Side-chain changes in a nanobody directed at flavodoxin

A lysine at the start of a helix, just past a short loop, marks the site considered here on flavodoxin from Clostridium saccharobutylicum. Nothing has been measured at the bench, and all structures and effects on binding are computed.

Target sequence: MKISILYSSKTGKTERVAKLIEEGVKRSGNIEVKTMNLDAVDKKFLQESEGIIFGTPTYYANISWEMKKWIDESSEFNLEGKLGAAFSTANSIAGGSDIALLTILNHLMVKGMLVYSGGVAFGKPKTHLGYVHINEIQENEDENARIFGERIANKVKQIF

Starting nanobody (VHH) sequence: EVQLVESGGGVVQPGGSLRLSCAASGFTFDTYYMSWVRQAPGKGPEWVSWIYLKDGTTFYADSVKGRFTISRDNSKNTLYLQMNSLRPEDTALYYCATDDSYSDEFLSSSQGTLVTVSS

Computed backbone of the complex, before any changes:
């Protein structure tokens, strides 16, 4: 089984979070995972993936322009029936990241993906719409990113 | 006002080393992220490495990992980039930048110092 992690990052902050989520996916076991910048996607690996995790910084309460462009131009991929999930980076709590997550999830549903937030059934972190990495929150944020990745990987194995 | 002044650029042969410095003023040094960014001729900016000044956490682009080392001296408000095993593709304008955010956007940047790697 394969999982792709796709991210947009200008300063490497969102990229770092994507790598932490990758560590969590690996912790689940028996999953090939590839973390890719939107400008350097391995198309074969992406098309073969059962799960895709999308990551964006929160820019003005929404997704990055690069993420929107990629999604709009992604018609060459058949995403129907794949598991989709989202994460975002933000400076502060209530910094608009829920809108960024919902924007991604809405686009994934239009593409026919099954979407999964990571859920609240497994304790902390309680990921209502996906994962948000917040600069203002202290210690354990890195582990929360790993837990999110592991939850997505576990869900992929459950469904597929 | 935030001011960033870099130095240490120059011409070096492949396999050589350089050390860049960035002197910072106009902000509380220990509450920001600082980054090295490079721009090769005809290319867009590429972040190279960053450090969180509060706790010293570092992160590196894959293209430089194992060859470059970011560090800081908080007593001198100075950021450093030690560049080892330099390659022709490392040729670029290098500048330092600051931000206080995981919103993945720079607040301030320096003008840049040219690093040329050629034989």

Residues are numbered sequentially along each chain, without an antibody scheme. Every change is made in the binder, and each trial is compared with the template, the best design up to that point.

Upon W50→Y, Y102→W and D104→Y, the complex is predicted to form less readily. Neither the starting design nor this variant settles into a reliable position on the target, so contacts cannot explain the loss.

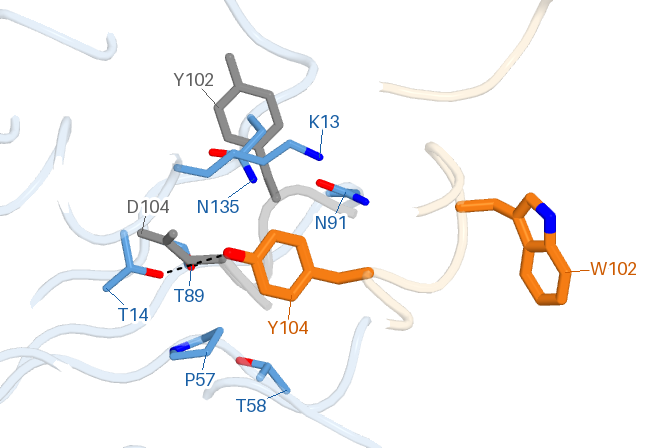
D104→Y and Y102→W near target K13, T58 and N91, with the old binder laid onto the new pose, old side chains gray, new ones orange and target residues blue. In every panel, a dashed line is a polar contact in that particular model; the description keeps to bonds found in a majority of the models.

Y102→Q with D104→S is expected to leave the binder holding the target less tightly. Neutral polar groups replace a ring and an acid, but the placement remains uncertain and the cause unclear.

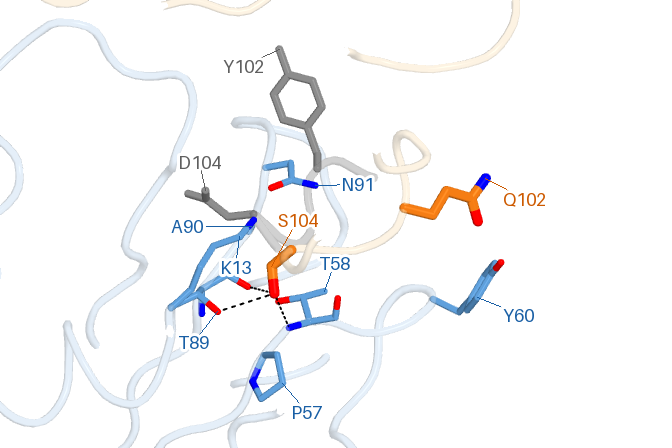
D104→S and Y102→Q near target K13, P57 and N91, with the old binder superposed.

Y33→Q with T57→Q: a worse binder, by prediction. The glutamines bring no dependable pose to interpret, and the starting design remains the template.

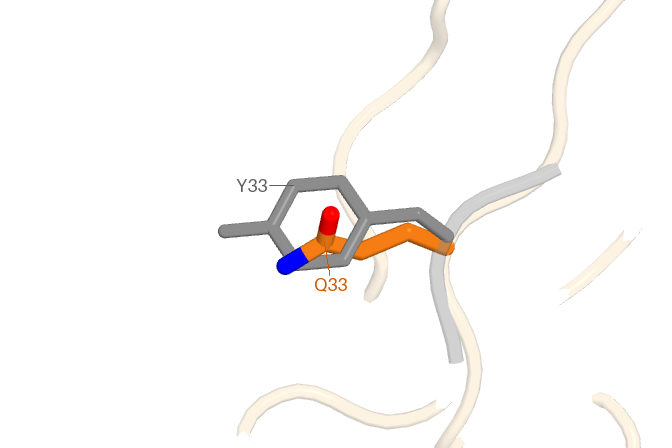
Y33→Q, with the old binder superposed and no target residue close enough to draw.

The computed outcome of S101→G with D104→E is a large gain in binding. The binder now takes a defined position, with E104 hydrogen bonding to target S9, T11 and T14 and to the backbone of K10, T11 and T14. It also rests against target S9, K13, P57 and Y59. Such a cluster of hydroxyls and backbone amides suits a carboxylate. Binder G101 only grazes target T11, K13 and N91, but its small size and flexibility may help the binder loop fit. The changes are not tested separately, and both enter the template.

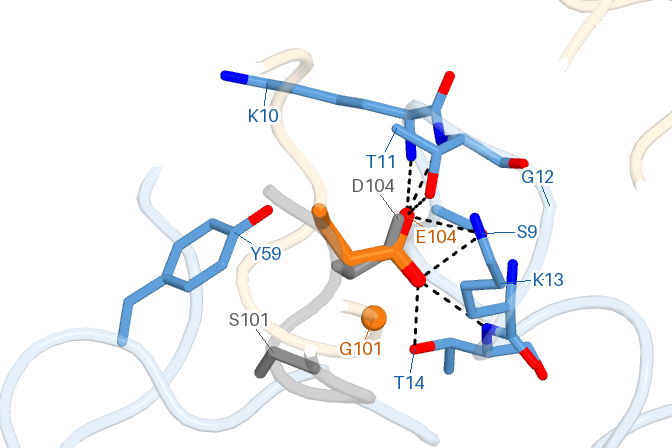
D104→E and S101→G with target S9 through T14 and Y59.

For D100→T, S103→N and F106→D, predicted binding is far lower, and the pose becomes unreliable. In the template, the D100 backbone hydrogen bonds to target N91, S103 brushes target Y59 and N91, and F106 lies against target T11. Putting a charge in place of that ring may be costly, though any of the changes could contribute.

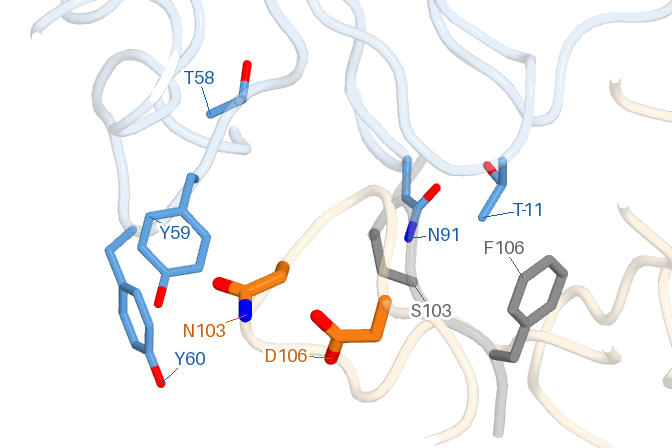
S103→N and F106→D with target T11, Y59 and N91.

The modelled interface after D100→T, Y102→L and S103→Y is slightly less stable. Like the tyrosine before it, L102 contacts target K13, T89, A90 and N135 and bonds through its backbone to target N91. Y103 adds a backbone hydrogen bond to target Y59. However, T100 loses the backbone bond to target N91, and binder K65 approaches the similarly charged target K19. Either could explain the small loss, and the template stays.

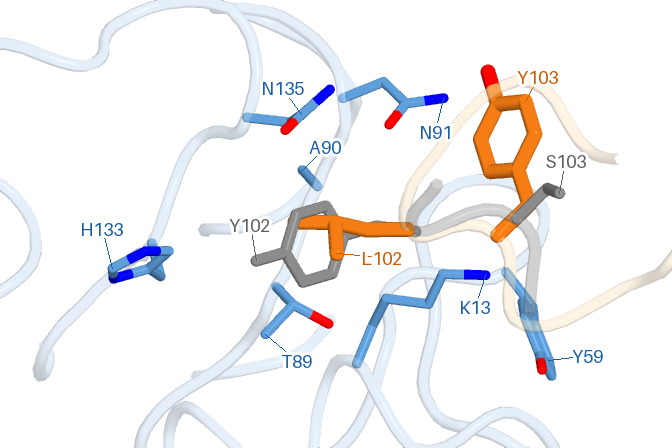
Y102→L and S103→Y with target K13, Y59, N91 and N135.

Upon S103→Y and E104→W, the complex is predicted to form far less readily, and no trustworthy pose remains. Y103 accompanies only a slight loss in the preceding trial, so suspicion falls on the tryptophan. Its bulky ring cannot reproduce the glutamate's hydrogen bonds around target T11.

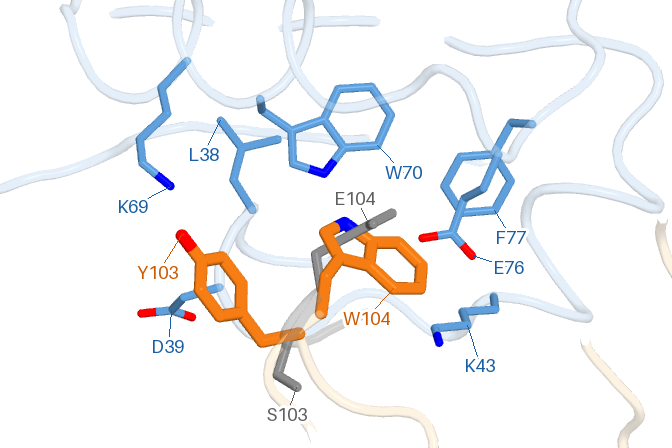
E104→W and S103→Y near target K43, W70 and F77, with the old binder superposed.

F59→E with Y102→S is expected to leave the binder attached far less tightly. The template's F59 lies against target E15 and R16, and its Y102 against target K13, T89, A90 and N135. The variant cannot be placed reliably, perhaps because it gives up both packing surfaces and brings an acid toward target E15.

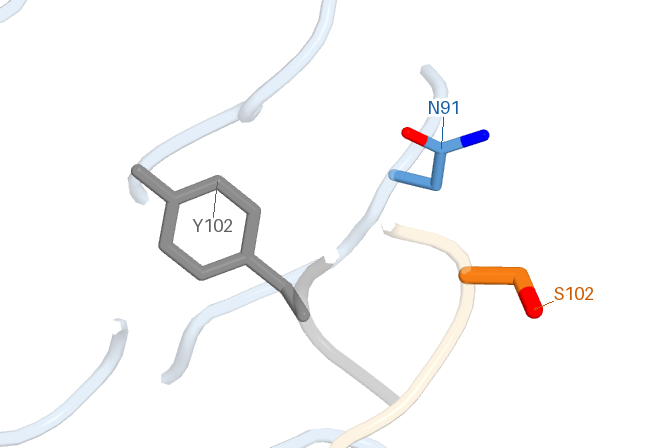
Y102→S near target N91, with the old binder superposed.

Y33→T with S103→N: a far worse binder in the model, with no settled pose. Binder Y33 contacts target K13 and N135 and hydrogen bonds to the latter, whereas S103 makes only glancing contact. The shorter reach of threonine is therefore the likelier cause.

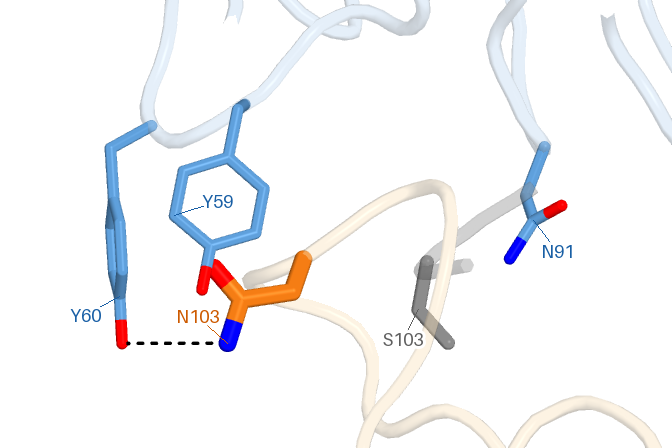
S103→N with target Y59, Y60 and N91.

The predicted outcome of F29→D with F106→Y is a gain in binding. Binder position 29 has no persistent target contact before or after, and Y106 rests on target T11 as phenylalanine does. Nearby, binder D100 gains a hydrogen bond to target N91 and a backbone bond to target N135, so the benefit may be indirect. Both changes are carried forward.

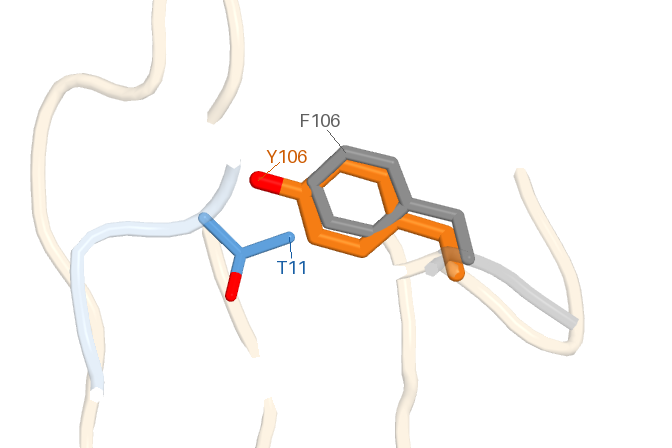
F106→Y with target T11.

For T31→I, G101→S and Y106→F, computed binding is far lower. Position 31 stays off the interface, and F106 still meets target T11. S101 adds hydrogen bonds to target N91 and N135, and the binder gains contacts with target E136 and I137. Meanwhile, binder W50 loses its hold on target G12, and binder F59 leaves target E15. The binder appears to shift into a less favorable position despite the new bonds.

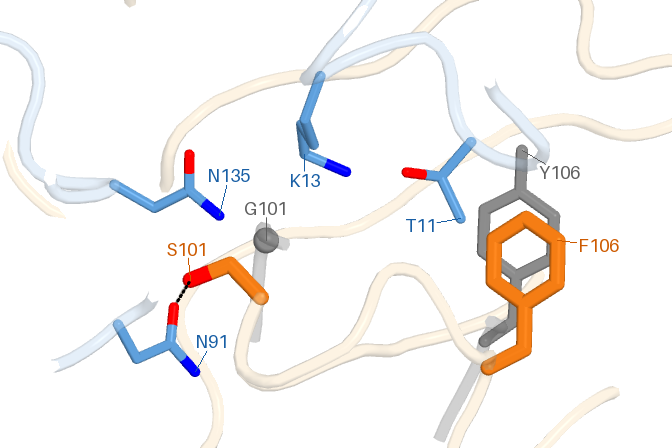
G101→S and Y106→F with target T11, K13, N91 and N135.

The interface after T57→K and G101→S is predicted to be far less stable, and the pose is again uncertain. The template's T57 skims target R16, which could repel a lysine. Serine at 101 also recurs in a large loss, suggesting that glycine matters there.

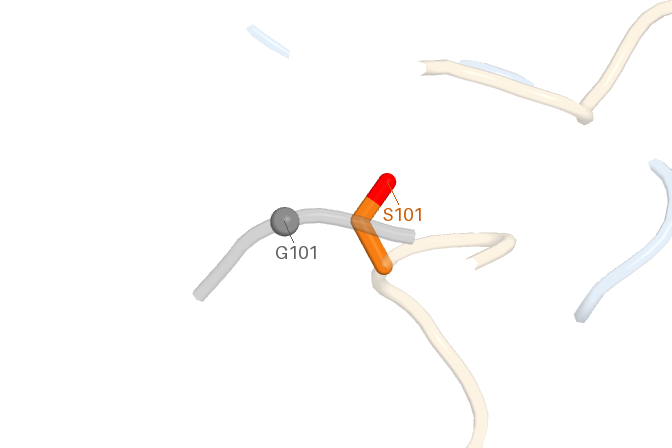
G101→S, with the old binder superposed and no target residue close enough to draw.

Upon T57→Y, S103→N and E104→D, the modelled complex forms slightly more readily. Y57 turns a marginal contact with target R16 into packing and a hydrogen bond, while N103 only brushes target T58 and Y59. The shorter D104 keeps hydrogen bonds to target T11 and the backbone of K10 and T11, loses those to S9 and T14, and bonds through its own backbone to target Y59. Binder W50 and F59 lose contact with target G12 and E15, respectively. The tyrosine may offset these losses, and all three changes join the template.

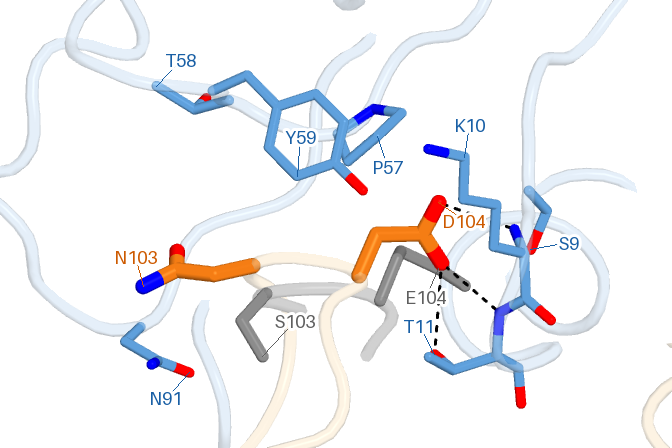
E104→D and S103→N with target S9, K10, T11, T58 and Y59.

Y57→T, G101→E and D104→E are expected to leave the binder gripping the target far less tightly. E104 regains its bonds to target S9 and T14, and the E101 backbone bonds to target N91. Yet position 57 leaves target R16 for I137, and binder W50 moves from target K13 toward T11 and G12. Since glutamate at 104 serves earlier templates, losing the tyrosine or the glycine is the more plausible cause.

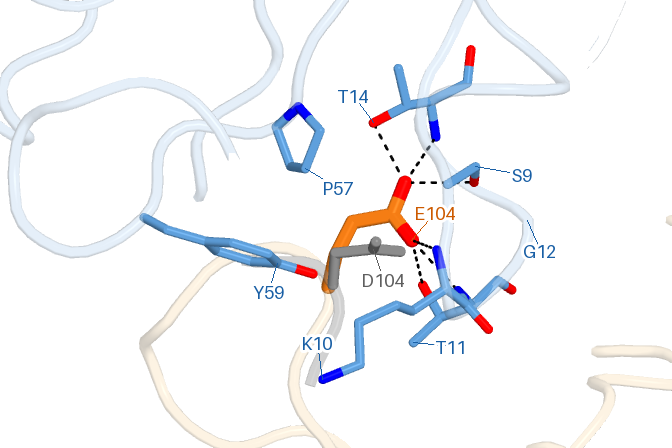
D104→E with target S9, K10, T11, T14 and Y59.

The best design overall carries F29→D, T57→Y, S101→G, S103→N and F106→Y, with position 104 back at its original aspartate. It is predicted to bind far better than the start, with moderate confidence in its interface.

Final sequence: EVQLVESGGGVVQPGGSLRLSCAASGFTDDTYYMSWVRQAPGKGPEWVSWIYLKDGYTFYADSVKGRFTISRDNSKNTLYLQMNSLRPEDTALYYCATDDGYNDEYLSSSQGTLVTVSS

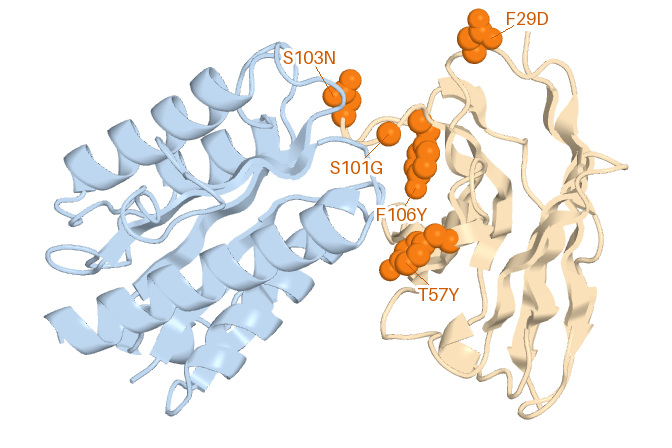
The final complex, with the target pale blue, the binder pale orange and side chains that differ from the start as orange spheres.

The predictions favor an acid at binder position 104, either aspartate or glutamate, facing the target loop around K10 and T11. They favor it together with glycine at 101, which every improved template shares although no trial isolates it. Aromatic residues carry much of the remaining interface: Y106 on target T11, Y33 and W50 on target K13, Y57 and F59 on target R16, and W47 on target T11, G12 and E15. Binder D99 and D62 add salt bridges to target K13 and K19, respectively. Position 103 appears tolerant, and 102 seems to suit a large side chain such as tyrosine or leucine.

Judging from changes made in combination, the predictions disfavor removing the acid at 104, adding a side chain at 101, shrinking Y33 or Y102, and placing a positive charge at 57 or a negative one at 59 or 106.